# Reshaping a nanobody against MprA

A loop aspartate, its negative charge set among methionines and phenylalanines, marks this site on the target, the response regulator MprA from the PVC group. All structures and binding changes here come from a computer model's assessment of predicted interfaces, not from measurement.

Target sequence: MPRILIIDDDETIRNVFQRFLTGKGFDVSVAPDGRKGLRVLDDEQVDLVVTDIMMPETDGLEVVMAIRGKGTDIPVIAMSGGMHAMPMDFLPMAKKFGACKVLYKPIELEDLLAAVQEAL

Starting nanobody: QVQLQESGGGLVQAGGSLRLSCAASGRPVSSAIMGWYRQAPGKERELVATIFRSGTTGYADSVRGRFTIARDNAKNTVYLQMNSLNPEDTAVYYCNAIYYNFPLKRATSYWGQGTQVTVSS

Predicted complex (target, then binder):
């Protein structure tokens, strides 16, 4: 079964996404920050990463770059929050760092599933 | 409130070297994701190199091994050392800074005005 790594500092998001994707037949690992996420990538055979960008300890963009620097083909889906006045659009940035897709929060579960299925 | 000023561009022969500088004002470069981007005529702007708040660096494949990004926190400046230049490196080079506001869950991006690098064969 494909193994998906979810990296997000929000425990609710980790729990909801893990339960949803496990119910769809995936193996799901979670990490609360980028450093722990990168350790999971070293310790487990992960087929897809879904990572939040705005994390306090390790930037999600740093995670994307680290995966590309390992020379692996693991696809990465980035998650980004929207902003109002003077927002930064993370889509062009995440793709330039090597993410294959960006999802904007709040994320519908069916959109998450579609993105996961497309990336695998 | 953050201003980025690039310098160090110019004309250089293939095989040569240049060092670009990006002087920042308003906020520390150590608190940002700093990056260099480039745009050749008729092409999209592309990421060249980045240095994260942690000090970790990343590079585009086309420049890996030839370019080095560095940060000098005391001078509030980021550098791009460009070695072994070839004509395909000809572009306008832009400095970028991304600052996060974690309580507000916002990011703000700032760009310099760019500096021209021209590599002649």
């Amino acid at each position: 079964m494909p193994r998906i790594l979810i990296i997000d500092d929000d425990e609710t998001i980790r729990n909801v996404f893990q339960r949803f994707l496990t119910g769809k037949g995936f193996d799901v690992s979670v990490a609360p920050d980028g450093r722990k996420g990168l350790r999971v990538l070293d310790d487990e055979q992960v087929d897809l990463v879904v990572t939040d960008i705005m994390m306090p300890e390790t930037d999600g963009l740093e995670v994307v770059m680290a995966i590309r620097g390992k020379g692996t083909d693991i696809p990465v889906i980035a998650m980004s929050g929207g902003m109002h006045a003077m927002p930064m659009d993370f889509l062009p940035m995440a793709k330039k760092f090597g993410a294959c897709k960006v999802l904007y929060k709040p994320i519908e579960l069916e959109d998450l599933l579609a993105a996961v299925q497309e990336a695998l | 409130q953050v201003q980025l000023q690039e310098s160090g561009g110019g004309l250089v022969q293939a095989g040569g070297s240049l060092r670009l500088s990006c002087a920042a004002s308003g906020r520390p470069v150590s608190s940002a994701i700093m990056g260099w981007y480039r745009q050749a005529p008729g092409k999209e702007r592309e990421l060249v190199a980045t240095i994260f708040r942690s000090g970790t660096t990343g590079y585009a494949d086309s420049v890996r091994g030839r370019f080095t990004i560095a940060r000098d926190n005391a001078k509030n400046t980021v550098y791009l050392q460009m070695n072994s230049l070839n004509p395909e490196d000809t572009a306008v080079y832009y400095c970028n800074a991304i600052y996060y506001n974690f309580p507000l869950k916002r990011a703000t991006s700032y760009w310099g005005q760019g500096t021209q690098v021209t590599v002649s064969s």

Numbering is sequential along each chain, with no antibody scheme. Every swap is in the binder, and each candidate is built from and compared with the best design so far.

## 1. Position 56

In CDR2, Thr56 rests against target Glu62 and hydrogen-bonds to it. What does swapping threonine 56 to glycine do?

Result: Predicted affinity is higher, and the swap is kept. Gly56 only grazes Glu62, so extra room or backbone freedom may be worth more than the hydrogen bond.

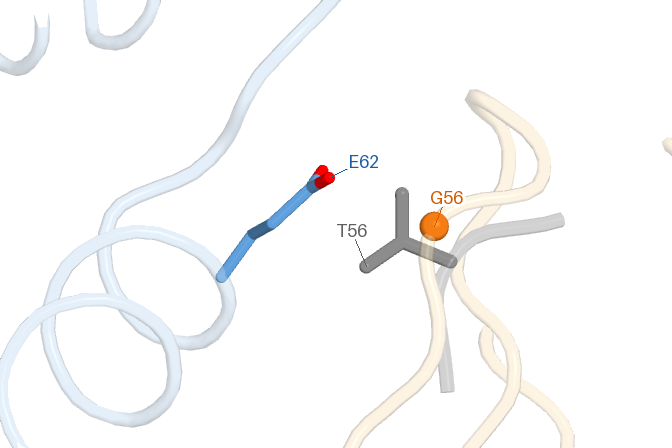
Threonine 56 to glycine beside target Glu62, with the old side chain gray, the new residue orange and the target blue. Here and below, any dashes link polar atoms that lie close in one sampled model; the text goes by what most predictions agree on, which may be fewer bonds.

## 2. Positions 52 and 105

Phe52 in CDR2 lies against target Leu61, Glu62, Met65 and Phe97, while Lys105 in CDR3 makes only glancing contacts. What follows from phenylalanine 52 to alanine with lysine 105 to methionine?

Result: Computed binding goes down. The binder shifts, Ala52 reaches only Glu62 and Met65, and Met105 stays peripheral. Uncovering the hydrophobic Leu61 and Phe97 is the likely cost, though neither swap is isolated.

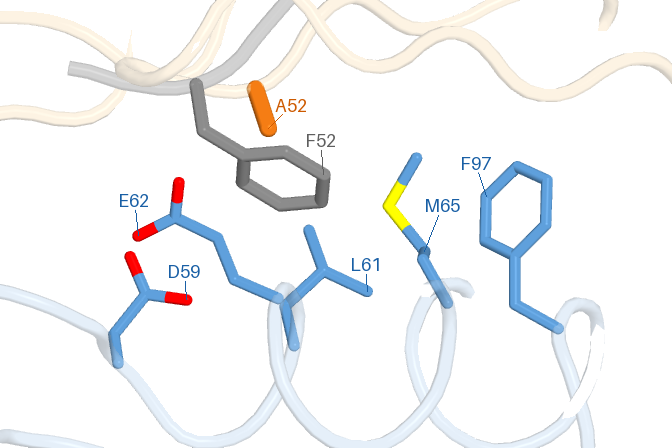
Phenylalanine 52 to alanine among target Leu61, Glu62, Met65 and Phe97.

## 3. Positions 52 and 109

Phe52 covers that same helical patch, and Ser109 in CDR3 touches target Met88. How about phenylalanine 52 to histidine with serine 109 to isoleucine?

Result: The pair brings a predicted gain and is carried forward. With the binder repositioned, His52 retains all four neighbors and hydrogen-bonds to target Asp59, while Ile109 meets target Pro87 and Met88. A polar ring plausibly suits this border between acidic and hydrophobic surface, but either swap could contribute.

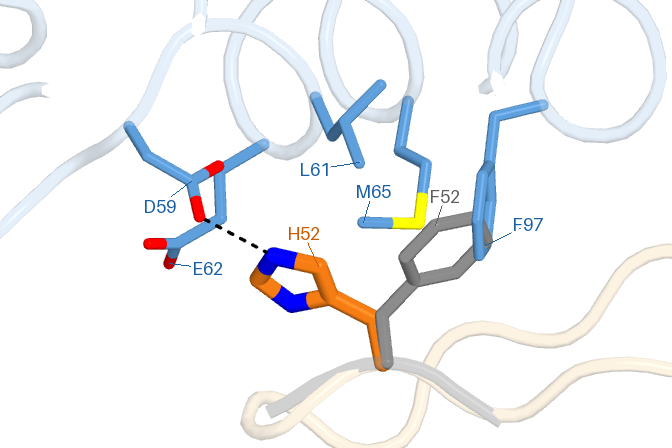
Phenylalanine 52 to histidine near target Asp59, Leu61 and Phe97, with the old binder overlaid on the new pose.

## 4. Position 54

Ser54 in CDR2 sits against target Glu62. What comes of serine 54 to aspartate?

Result: Predicted affinity is far lower. The binder cannot be placed reliably, perhaps because the new carboxylate repels Glu62.

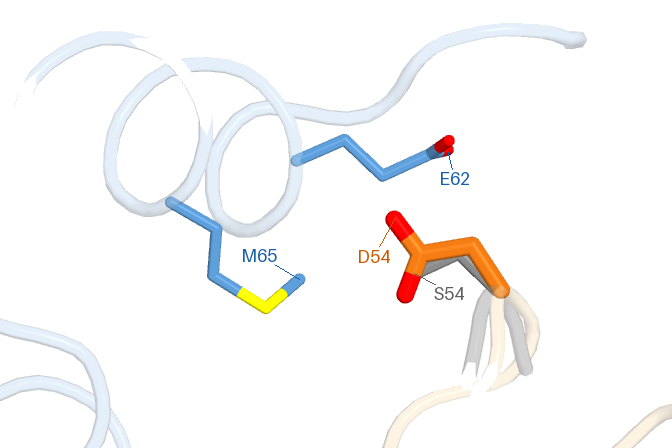
Serine 54 to aspartate near target Glu62 and Met65, overlaid on the earlier design's pose.

## 5. Positions 53 and 56

Arg53 in CDR2 forms a salt bridge with target Asp59, and Gly56 now skims target Met65 and Phe97. What happens with arginine 53 to asparagine plus glycine 56 to leucine?

Result: The predicted loss is large. No dependable binding arrangement emerges. Removing a charge pair and adding bulk may both hurt.

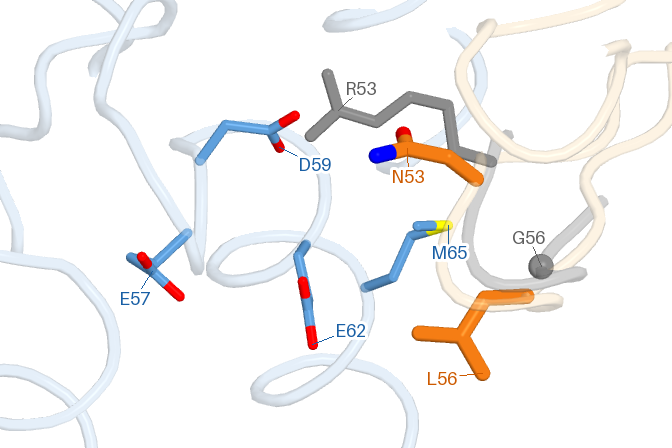
Arginine 53 to asparagine and glycine 56 to leucine near target Asp59, Glu62 and Met65.

## 6. Positions 53 and 100

Arg53 pairs with target Asp59, and Tyr100 in CDR3 leans on target Met54 and Asp59. What about arginine 53 to lysine with tyrosine 100 to methionine?

Result: Computed binding goes up, and both swaps stay. Lys53 preserves the salt bridge, while Met100 keeps tyrosine's contacts and adds target Phe90. A flexible hydrophobic chain may fit better here, although the credit cannot be divided.

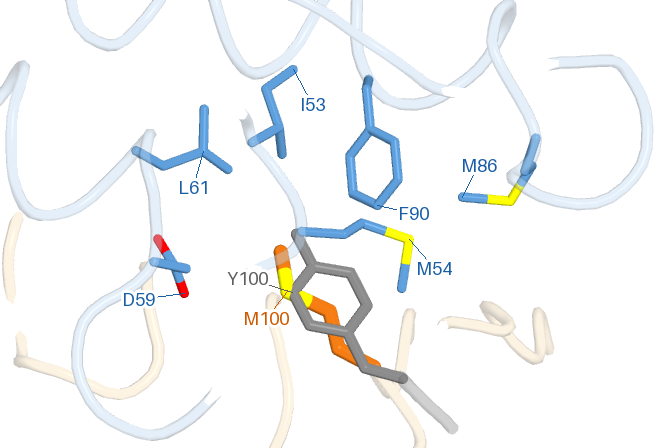
Tyrosine 100 to methionine among target Met54, Asp59 and Phe90.

## 7. Positions 52 and 100

His52 hydrogen-bonds to target Asp59, and Met100 touches target Met54, Asp59 and Phe90. How does histidine 52 to phenylalanine fare alongside methionine 100 to phenylalanine?

Result: The predicted effect is negative. The binder moves, and Phe100 adds target Ile53, but Phe52 cannot make the hydrogen bond, which may explain the decline.

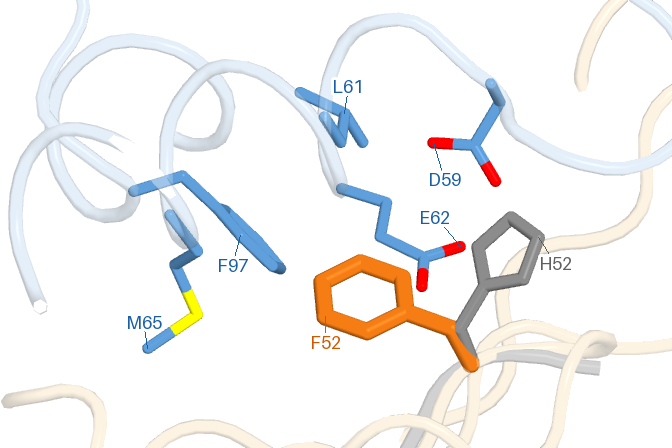
Histidine 52 to phenylalanine near target Asp59, Met65 and Phe97, with the old binder overlaid on the new pose.

## 8. Positions 53 and 59

Lys53 pairs with target Asp59, while the binder's Tyr59 in CDR2 scarcely reaches target Lys96. What do lysine 53 to arginine and tyrosine 59 to tryptophan do together?

Result: Predicted affinity is lower. Arg53 bridges to both target Asp59 and Glu62, and Trp59 remains marginal. The contacts offer no clear explanation.

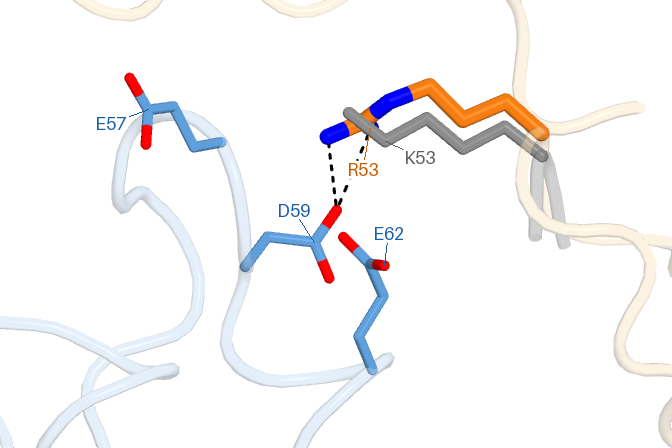
Lysine 53 to arginine beside target Glu57, Asp59 and Glu62.

## 9. Position 53

Lys53 offers target Asp59 a positive charge. What if the only swap is lysine 53 to asparagine?

Result: This candidate shows a predicted loss. Asn53 finds no lasting contact, suggesting that this position needs length and charge to engage Asp59.

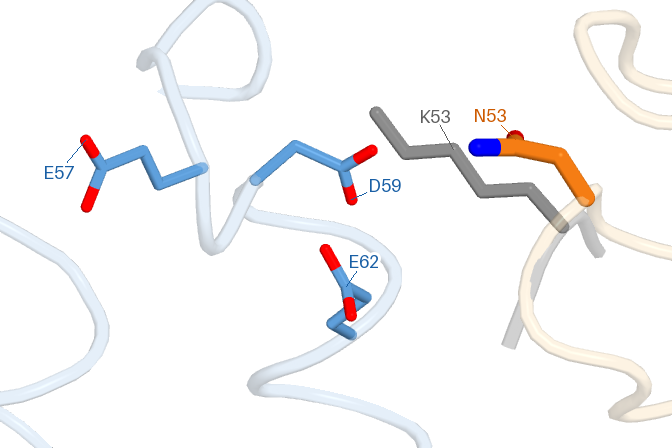
Lysine 53 to asparagine beside target Glu57, Asp59 and Glu62.

## 10. Position 56

Gly56 lightly brushes target Met65 and Phe97. What does glycine 56 to leucine do alone?

Result: Computed binding goes down sharply. Leu56 settles against Met65, but binder His52 loses target Leu61 and Phe97. The added bulk probably pries that ring from its seat.

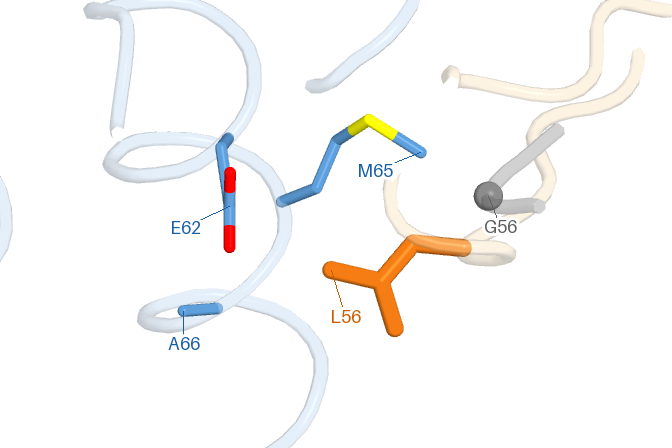
Glycine 56 to leucine near target Glu62, Met65 and Ala66.

## 11. Positions 33 and 100

Ile33 in CDR1 contacts target Met93, and Met100 spans target Met54, Asp59 and Phe90. What follows from isoleucine 33 to leucine with methionine 100 to tyrosine?

Result: Together they have a negative predicted effect. Leu33 adds target Leu61, Phe90 and Phe97, and Tyr100 keeps methionine's partners, so the contacts leave the loss unexplained.

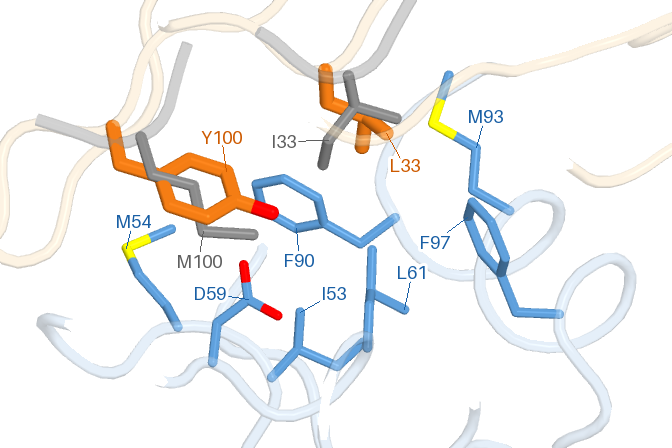
Isoleucine 33 to leucine and methionine 100 to tyrosine among target Met54, Phe90, Met93 and Phe97.

## 12. Position 102

Phe102 in CDR3 covers the target loop at Met54, Met55 and Pro56. How does phenylalanine 102 to asparagine fare?

Result: Predicted affinity is lower. Asn102 hydrogen-bonds to the Met55 backbone but loses Pro56, and binder Lys53 loses its salt bridge. The new bond apparently cannot repay those losses.

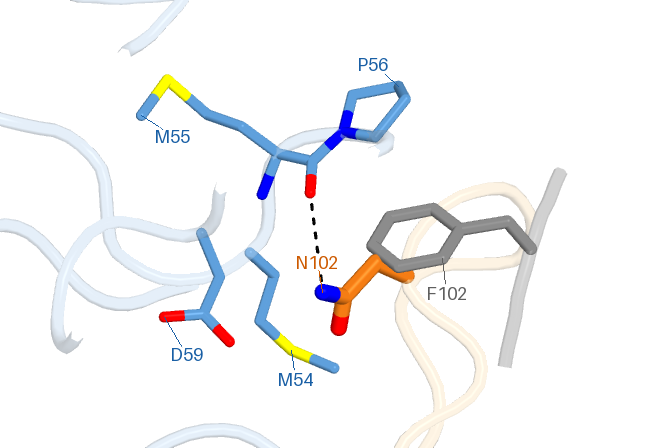
Phenylalanine 102 to asparagine against target Met54, Met55 and Pro56.

## 13. Positions 98 and 109

In CDR3, Ile98 touches target Met86, Phe90 and Met93, and Ile109 now touches Met86 too. What about isoleucine 98 to valine with isoleucine 109 to asparagine?

Result: The predicted effect is positive, and both swaps are kept. Both positions trade Met86 for target Met88, which binder Ala107 also reaches. Less bulk may let this target loop settle better, though neither swap is tested alone.

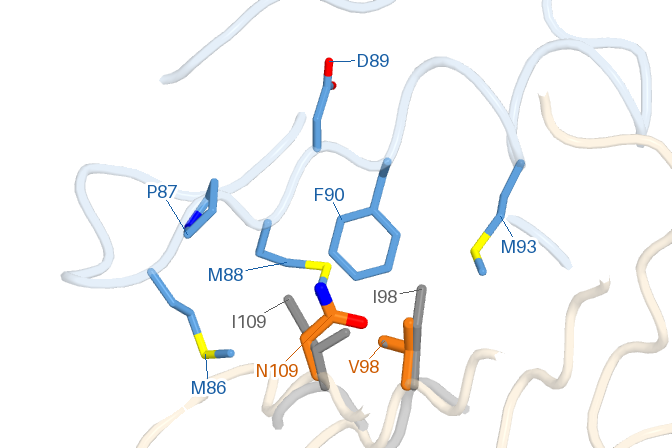
Isoleucine 98 to valine and isoleucine 109 to asparagine near target Met86, Met88, Phe90 and Met93.

## 14. Position 56

Gly56 has only faint contact with target Met65 and Phe97. What comes of glycine 56 to asparagine?

Result: Computed binding goes down. Asn56 lies against Met65. Threonine, leucine and asparagine all trail glycine, which suggests tight space or a backbone shape that glycine adopts most easily.

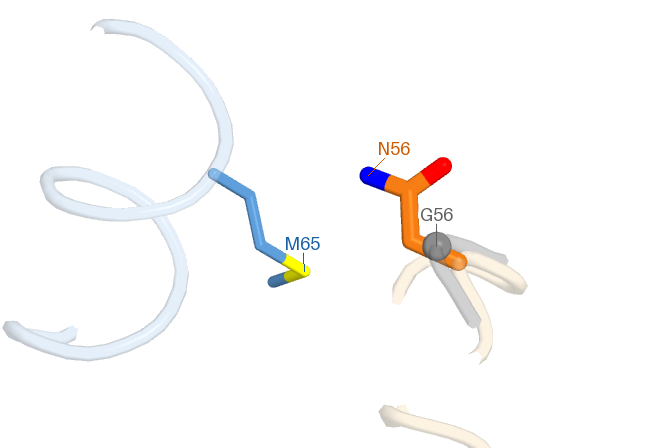
Glycine 56 to asparagine beside target Met65.

## 15. Positions 54 and 58

In CDR2, Ser54 rests on target Glu62, and Gly58 hardly meets target Lys96 and Phe97. What happens with serine 54 to glycine plus glycine 58 to tryptophan?

Result: A large predicted loss follows. Trp58 presses on both neighbors and hydrogen-bonds to the Lys96 backbone, but Gly54 nearly leaves Glu62 and binder His52 loses its bond to target Asp59. Either swap may unsettle CDR2.

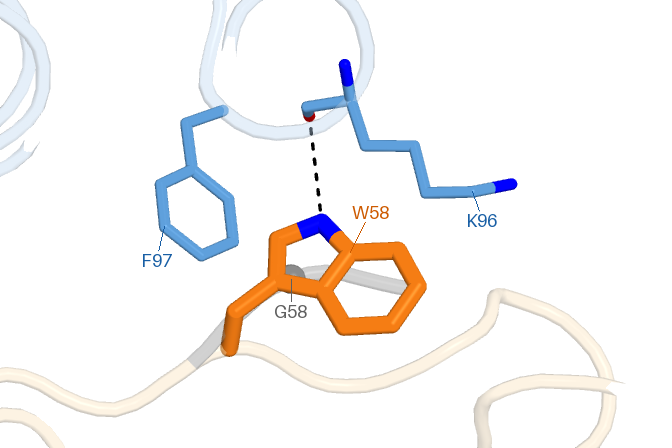
Glycine 58 to tryptophan beside target Lys96 and Phe97.

## The final design

Candidate 13 is the best overall, with far higher predicted affinity than the start. It carries forward His52, Lys53, Gly56, Val98, Met100 and Asn109.

Final sequence: QVQLQESGGGLVQAGGSLRLSCAASGRPVSSAIMGWYRQAPGKERELVATIHKSGGTGYADSVRGRFTIARDNAKNTVYLQMNSLNPEDTAVYYCNAVYMNFPLKRATNYWGQGTQVTVSS

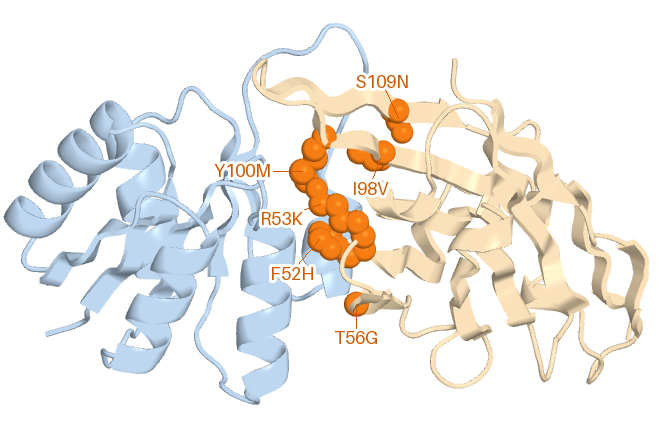
The final complex, with the target pale blue, the binder pale orange and side chains that differ from the start as orange spheres.

## What this target wants

The predictions favor a CDR2 that engages target Asp59 twice, through a hydrogen-bonding ring at binder position 52 and a positive side chain at 53. Hydrophobic contacts carry much of the rest: binder Ile33, Leu47 and Val98 meet target Met93, Met100 spans target Met54 and Phe90, and Phe102 covers the target loop through Pro56. Valine at 98 and asparagine at 109 are favored together against target Met88. The preferences at 52 and 100 likewise rest on paired swaps.

The predictions disfavor an acid at binder position 54, a short neutral side chain at 53 or 102, and the larger replacements tried for Gly56. Bulk at 58 is also suspect. Above all, they favor preserving the bonds to target Asp59 and the packing around them over simply adding contacts.